Side-chain substitutions in a minibinder against a putative phage-associated protein

The starting design was a 94-residue helical minibinder, modelled with its third helix lying across a largely helical surface of a putative phage-associated protein from Sphingomonadales. All structures and binding effects described here were predicted by computation, and none was measured.

Target sequence: MSALAAAATLAEISGWSLTNLQLQKLLYLAQMFHIGAHGSPIFSEDFEAWKLGPVQPAVYRKAKMFGGRPIETLFTPERIVSGSGRDCIEQTYRDLGGLPASKLVSMTHWSKGAWAKNYDGHDAGSTIPKSDMLAEYNERVRLIRERNQAR

Starting design: DEDFSFFFDFDDSSVSSVSSEDIKKLIKILDKLAKKALTSSSDSDVEDEFHDLFIIFLSIVKARSDSGSDDDELEYLRKAAQRFLEIFILIVAD

Structure prediction before any mutation:
């Protein structure tokens, strides 16, 4: 499935309540979780490391017309209707969709994460490889193991 | 597939008799703590309570797996464990 179809699925599940900033961060987290849990991405297109966190450029090109307002359409009828990708998007929205955009940005800015590894401080975004997203998931899990062992 | 084996560094046999009703109550408590921890990032008492109960939950899942519980129950419990792990990794990473 495409990144745009995944983004439209997430936006629809939210009742079209998400801004581009919220949508991009939630979509990043869903993709990272799916890669970690299932060994495969929900969609093939990569995120880029932008100043305010990961951004999927094809999604951005459709969403940017709404500025900071909730996205009302992504100009596609395509949806992910079933499977682990849909389940992951639904659960990510259910768990995290109510968080403020600043919190979502902070989560994706993790200093040991894929965004931080690939953000170079310039306006032009660098690609965030899926292997770095998997590495972020694994490092986050490792920290929980360390925390548990330290108790 | 979800692999929780590295969380089983401790041996706690006290969870072997936990009822399905008590497991459902634990899941509800974990859900409430997770939501609180995500919205109140400076509350280390909530994070510690979530941690303690999550480890207990993982021990219950292991006990059910070891005892040969039915596949539908194990699938439900493993999906819940994966969900709480994903929330926990976001709570701890700061």
């Amino acid at each position: 499935m495409s990144a745009l179809a995944a983004a439209a699925t997430l936006a629809e599940i939210s009742g079209w309540s998400l801004t581009n900033l919220q949508l991009q961060k939630l979509l990043y987290l869903a993709q990272m979780f799916h890669i970690g849990a299932h060994g495969s991405p929900i969609f093939s297109e990569d995120f880029e490391a932008w100043k305010l966190g990961p951004v999927q450029p094809a999604v951005y090109r459709k969403a940017k017309m709404f500025g900071g307002r909730p996205i009302e359409t992504l100009f596609t009828p395509e949806r992910i209707v079933s499977g682990s990708g849909r389940d992951c998007i639904e659960q990510t929205y259910r768990d995290l969709g109510g968080l403020p955009a600043s919190k979502l940005v902070s989560m994706t800015h993790w200093s040991k994460g894929a965004w931080a590894k690939n953000y170079d401080g310039h306006d032009a975004g660098s690609t965030i490889p899926k292997s770095d997203m998997l590495a972020e998931y694994n490092e986050r899990v490792r920290l929980i193991r360390e925390r548990n062992q330290a108790r | 597939d979800e692999d929780f084996s590295f969380f089983f560094d401790f041996d706690d046999s006290s969870v072997s008799s936990v009822s399905s009703e008590d497991i459902k109550k634990l899941i509800k408590i974990l859900d409430k703590l997770a939501k609180k921890a995500l919205t109140s990032s400076s509350d280390s008492d909530v994070e510690d309570e979530f941690h303690d109960l999550f480890i207990i939950f993982l021990s219950i899942v292991k006990a059910r797996s070891d005892s040969g519980s039915d596949d539908d129950e194990l699938e439900y419990l493993r999906k819940a464990a994966q969900r709480f792990l994903e929330i926990f990794i976001l709570i701890v990473a700061d």

On binder helix 3, Ile89 lay against target Phe33, Tyr137, Arg140, Val141 and Ile144, and Leu90 against target Phe33, Leu96 and Met107. Helix 2 presented Asp48, His51 and Asp52 to a basic patch around target Arg147 and Arg151. Leu38 on helix 1 met target Leu96, and the binder's N-terminal loop contributed Phe6 and Phe7. Each step was made on the best design so far, the incumbent, and compared with it.

The first step changed Phe7 to Val, Phe10 to Asn and Glu47 to Leu, and it ranked better. In the loop, Phe7 had rested on target Ile144, whereas Val7 made a backbone hydrogen bond to target Asn148. On helix 2, Leu47 packed against target Arg147, which Glu47 had only grazed, plausibly using the arginine's nonpolar stem. Position 10 had no stable contact in either form. No single substitution could be credited, and all three were carried forward.

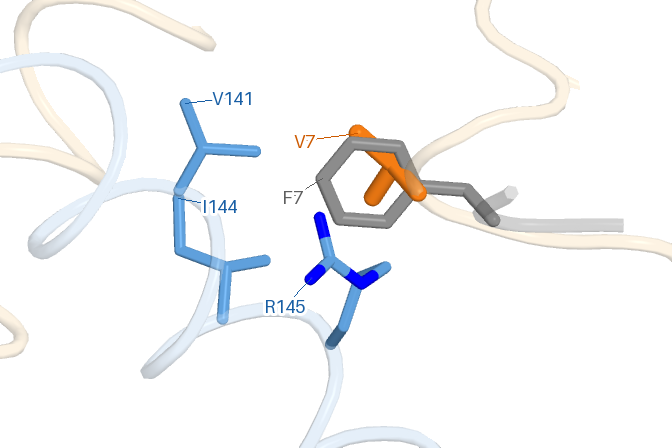
Phe7 to Val near target Val141, Ile144 and Arg145, with the old side chain gray, the new one orange and target residues blue. These views use one predicted model apiece and draw its polar contacts as dashes; the text follows the consensus of the predictions, so the two can differ.

Glu86 to Asn, on helix 3, also ranked better. Asn86 kept the contact with target Phe33 and added a hydrogen bond to target Tyr137, suggesting that a short neutral amide suits this aromatic patch better than a carboxylate. Elsewhere, binder Leu38 reached target Leu99, and binder Lys79 formed a salt bridge with target Asp87. This design became the incumbent.

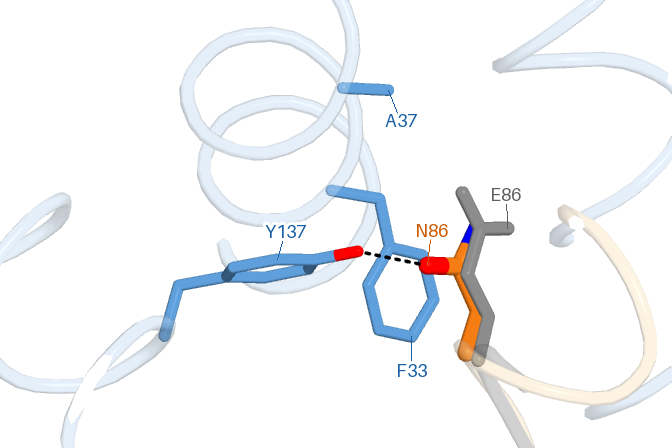
Glu86 to Asn with target Phe33, Ala37 and Tyr137.

Changing His51 to Gln left the ranking about the same. The histidine had packed against and hydrogen-bonded to target Arg147, Asn148 and Arg151, while glutamine engaged only Arg147. The wider network therefore appeared dispensable, but with no gain the incumbent stood.

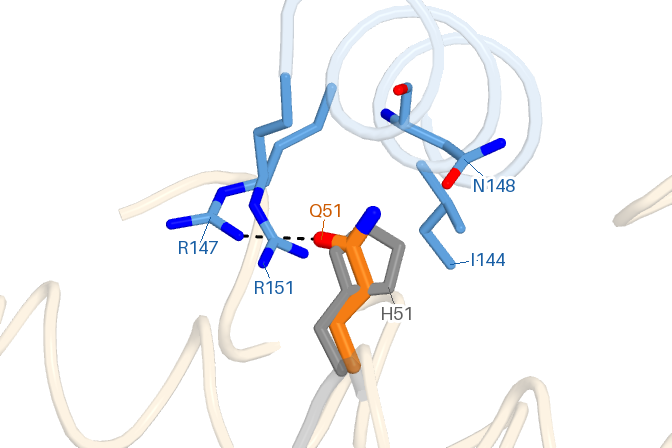
His51 to Gln with target Ile144, Arg147, Asn148 and Arg151.

Leu38 to Thr, Leu47 to Tyr and Ile89 to Val together ranked worse and were dropped. Thr38 held target Leu96 but lost Leu99, and Val89 lost target Phe33, Val141 and Ile144. Tyr47 still lay on target Arg147, although binder Asp48 and His51 let go of that arginine. Either thinner nonpolar packing or the disturbed arginine contacts could have been responsible.

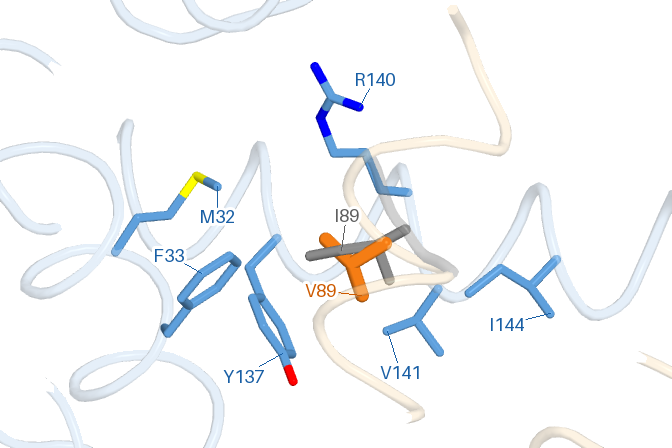
Ile89 to Val with target Met32, Phe33, Tyr137, Arg140, Val141 and Ile144.

The next step combined Phe8 to Leu, Ser44 to Glu and Val92 to Ile, and ranked level with the incumbent, which stayed. Leu8 gave up the phenylalanine's packing on target Ile144 and Asn148. Glu44 formed a salt bridge with target Arg147, and Ile92 extended to the same residue. These changes may have cancelled, or each may have mattered little.

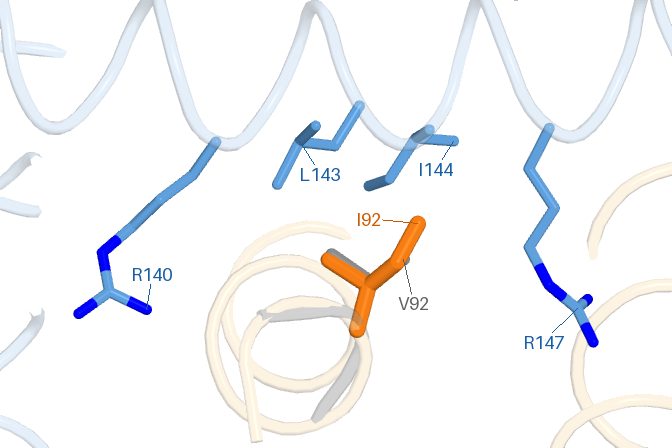
Val92 to Ile with target Arg140, Leu143, Ile144 and Arg147.

On its own, Ser44 to Glu made no appreciable difference and was not kept. A glancing contact between helix 2 and target Arg147 again became a salt bridge. Binder Asp48 already paired with that arginine, so a second acid may have had little to add.

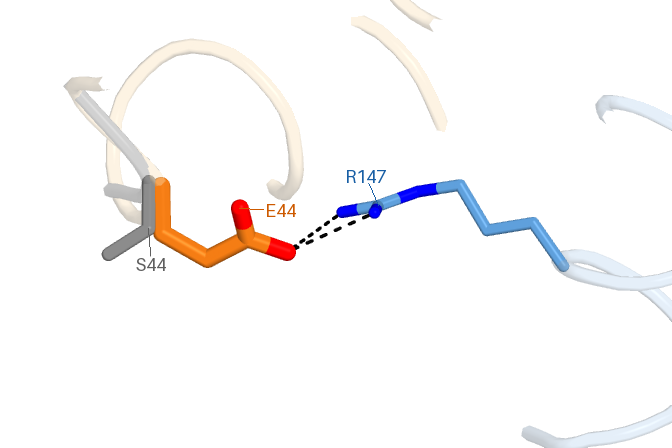
Ser44 to Glu with target Arg147.

With Leu38 to Asp, Leu47 to Phe and Asp52 to Asn, the design ranked far worse and was discarded. Asp38 only brushed target Leu96 and Leu99, where leucine had packed, and lay near target Asp95 and Lys103. Phe47 stayed on target Arg147, Asn52 reduced a salt bridge with target Arg151 to a hydrogen bond, and binder Asn86 lost its bond to target Tyr137. A charge facing two leucines was a plausible cause, though it was not isolated.

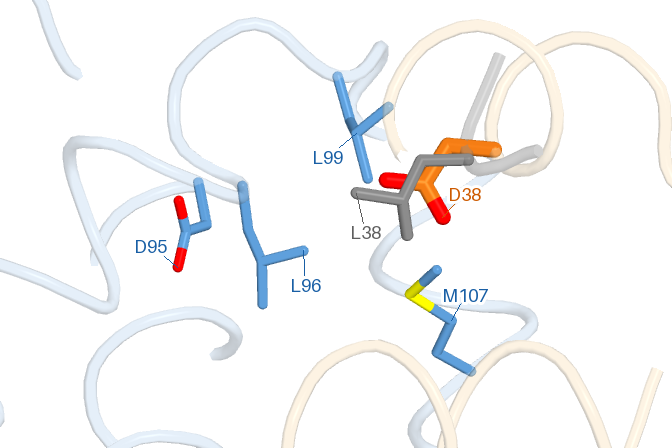
Leu38 to Asp with target Asp95, Leu96, Leu99 and Met107.

Phe8 to Trp, Asp48 to Trp and Ile89 to Trp likewise ranked far worse, and none was retained. Trp8 lost target Ile144, and Trp48 replaced salt bridges to target Arg147 and Arg151 with packing on Arg151 alone. Trp89 reached target Met32 and Glu136 but left Val141 and Ile144. Lost charge pairing or excess bulk may have outweighed new polar contacts from the binder's loop.

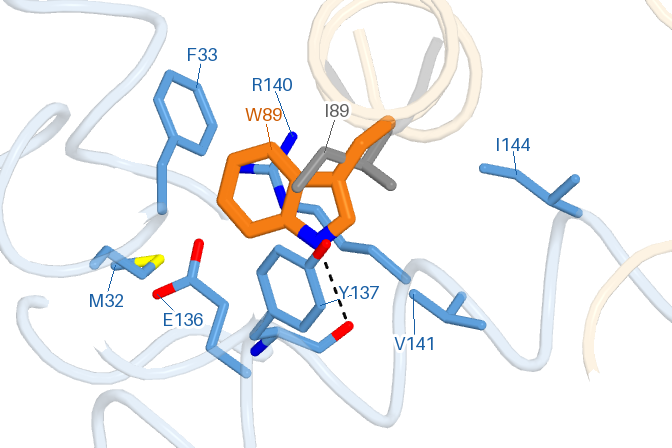
Ile89 to Trp with target Met32, Phe33, Glu136, Tyr137, Arg140, Val141 and Ile144.

Ile89 to Val alone ranked about even with the incumbent, so isoleucine remained. Valine kept target Tyr137 and Arg140, including the backbone hydrogen bond to Arg140, while losing target Phe33, Val141 and Ile144. This tolerance suggested that the earlier decline with Val89 involved Thr38, Tyr47 or the combination.

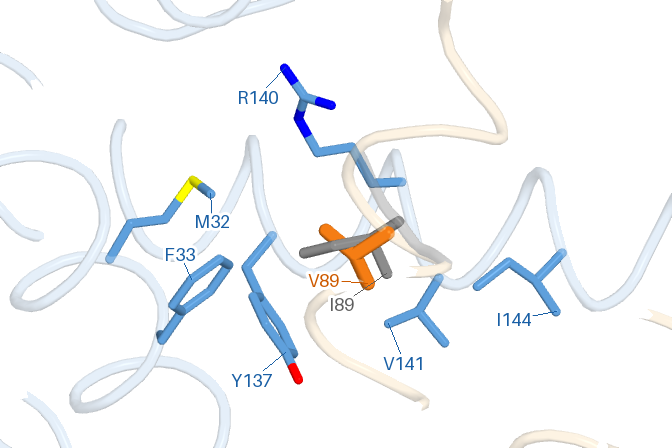
Ile89 to Val among target Met32, Phe33, Tyr137, Arg140, Val141 and Ile144.

The ranking was also essentially unchanged by Val92 to Ile, which was not adopted. Near the end of helix 3, both side chains covered target Leu143 and Ile144. The extra carbon reached target Arg147 without evident benefit.

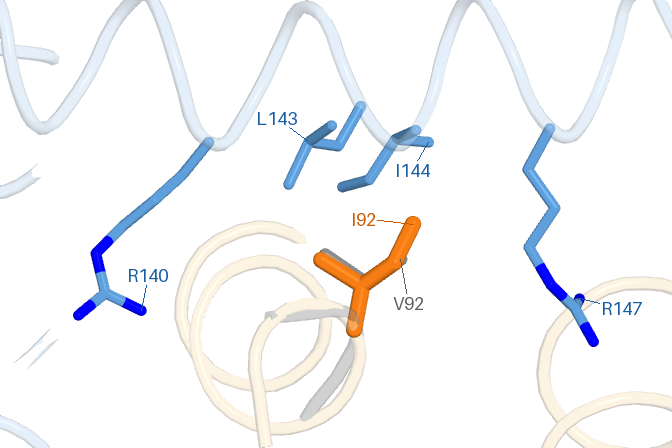
Val92 to Ile beside target Arg140, Leu143, Ile144 and Arg147.

A step comprising Leu38 to Glu, Gln82 to Met and Ile89 to Met ranked far worse and was rejected. The binder could not be placed reliably on the target, so no new contacts could explain the result. The substitutions again put an acid at the position that had faced target Leu96 and Leu99, removed the Gln82 amide that had bonded to target Tyr137, and altered a central packing residue.

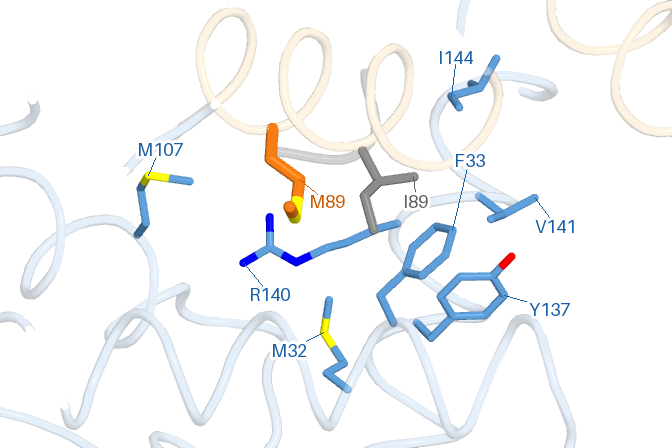
Ile89 to Met with target Met32, Phe33, Met107, Tyr137, Arg140, Val141 and Ile144.

Phe88 to Tyr, on helix 3, ranked on a par with the incumbent and did not replace it. Either ring rested on target Ile144, so the hydroxyl seemed tolerated. Binder His51 lost its hydrogen bonds to target Arg147 and Arg151 at no apparent net cost.

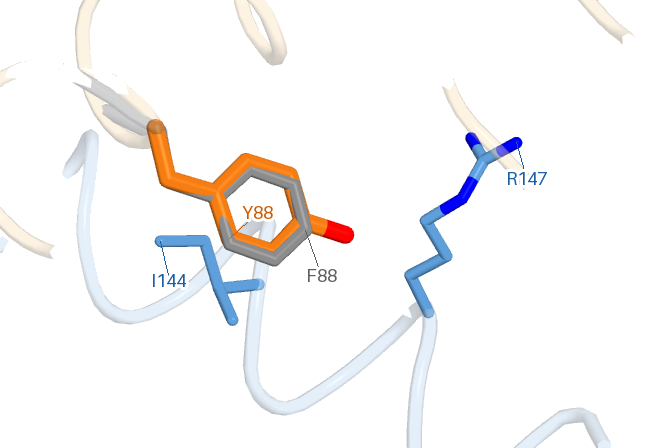
Phe88 to Tyr with target Ile144 and Arg147.

Combining Thr39 to Phe, Phe88 to Tyr and Ala93 to Met gave much the same ranking, and the incumbent held. Phe39 lay against target Gly98 and Leu99, where threonine had scarcely reached. Tyr88 added a hydrogen bond to target Arg147, and Met93 met target Trp110 as alanine had. These gains may have been offset, since binder His51 lost its arginine hydrogen bonds and binder Lys79 its salt bridge.

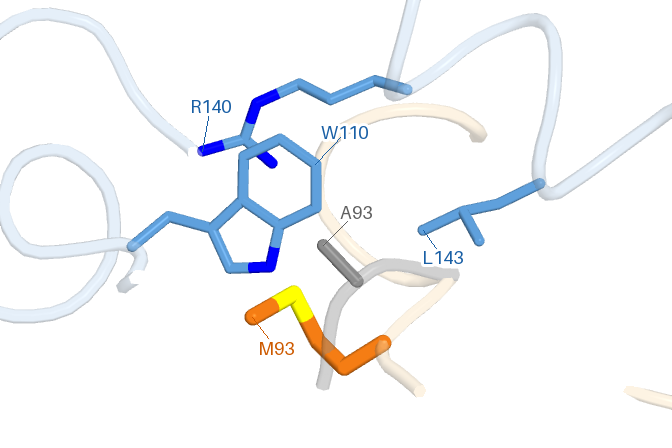
Ala93 to Met with target Trp110, Arg140 and Leu143.

Taken singly, Phe8 to Leu ranked neither better nor worse and was set aside. Packing on target Ile144 and Asn148 disappeared, while binder Val7 and Ile55 picked up contacts with that asparagine. The ring's contribution appeared small or replaceable.

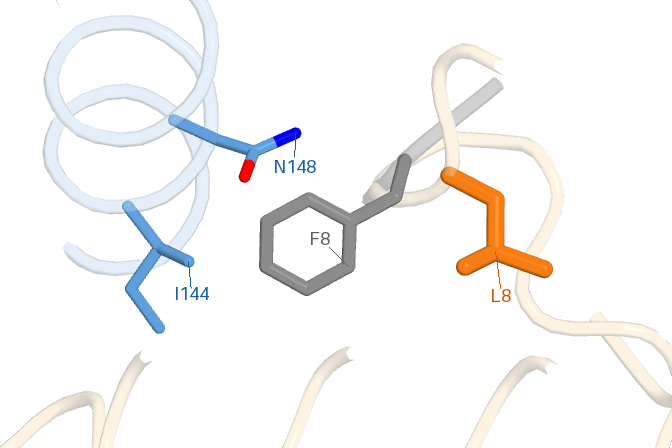
Phe8 to Leu with target Ile144 and Asn148.

His51 to Glu, Asp52 to Glu and Leu90 to Phe ranked worse as a set and were not carried forward. Glu51 formed salt bridges with target Arg147 and Arg151, but Glu52 lost the aspartate's pairing with Arg151. Phe90 gained target Leu29 and Arg140 while losing Leu96, and binder Ile89 came away from target Phe33. The larger ring may have disturbed the central packing, although the helix 2 changes could also have contributed.

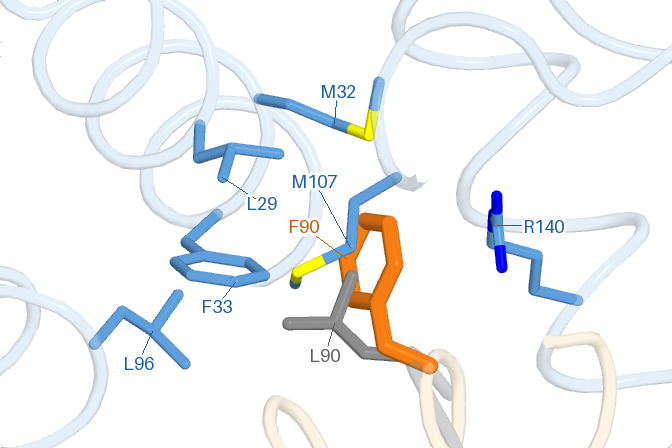
Leu90 to Phe with target Leu29, Met32, Phe33, Leu96, Met107 and Arg140.

Asp52 to Ser, Ile55 to Leu and Gln82 to Glu ranked about equal to the incumbent and were not kept. Ser52 held target Arg151 by a hydrogen bond in place of a salt bridge, and Leu55 made fuller contact with target Asn148. Glu82 bonded to target His38 instead of Tyr137, which also lost its bond to binder Asn86. These polar contacts seemed exchangeable, so that bond may not fully explain the advantage of Asn86.

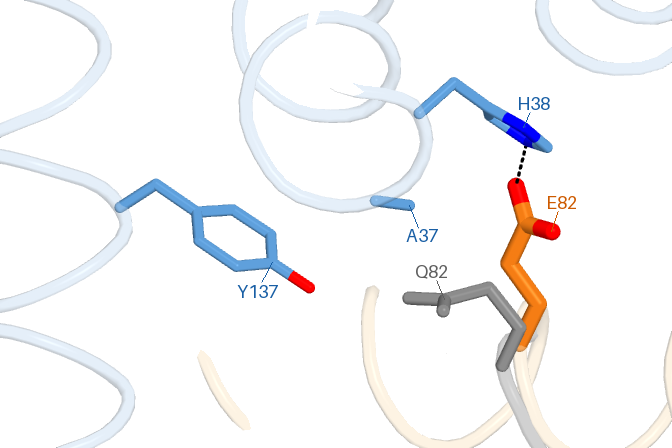
Gln82 to Glu with target Ala37, His38 and Tyr137.

The best design overall came from the second step and carried Phe7 to Val, Phe10 to Asn, Glu47 to Leu and Glu86 to Asn. It ranked far better than the start, and its interface was predicted with confidence.

Final design: DEDFSFVFDNDDSSVSSVSSEDIKKLIKILDKLAKKALTSSSDSDVLDEFHDLFIIFLSIVKARSDSGSDDDELEYLRKAAQRFLNIFILIVAD

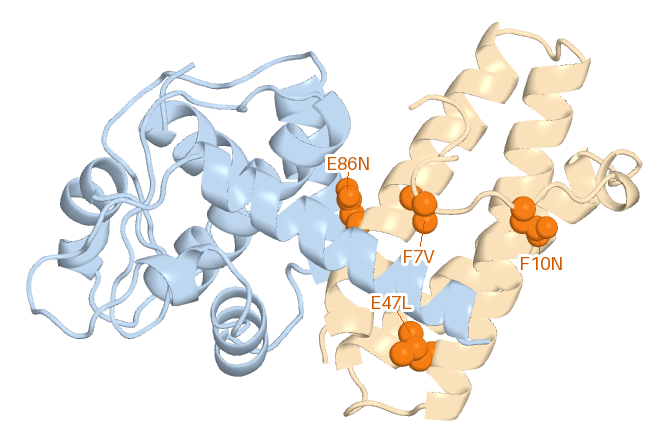
The final complex, with the target pale blue, the binder pale orange and side chains that differ from the start shown as orange spheres.

Against this target, the predictions favored a nonpolar face of moderate bulk on binder helix 3, with Ile or Val at 89 against target Tyr137 and Arg140, and Leu90 against target Phe33, Leu96 and Met107. Beside them, the neutral amide of Asn86 was the only gain traced to a single substitution. Leu38 suited target Leu96 and Leu99, while Leu47 and Asp48 offered packing and negative charge to the patch around target Arg147 and Arg151, although Leu47 was favored only as a set with Val7 and Asn10. Binder positions 8, 44, 51, 88 and 92 each tolerated a lone substitution, and further contacts with target Arg147 brought no predicted gain. The predictions disfavored designs with a polar or acidic residue at 38, tryptophans at 8, 48 and 89, or Phe90 with glutamates at 51 and 52, though each of these warnings rested on substitutions made in combination.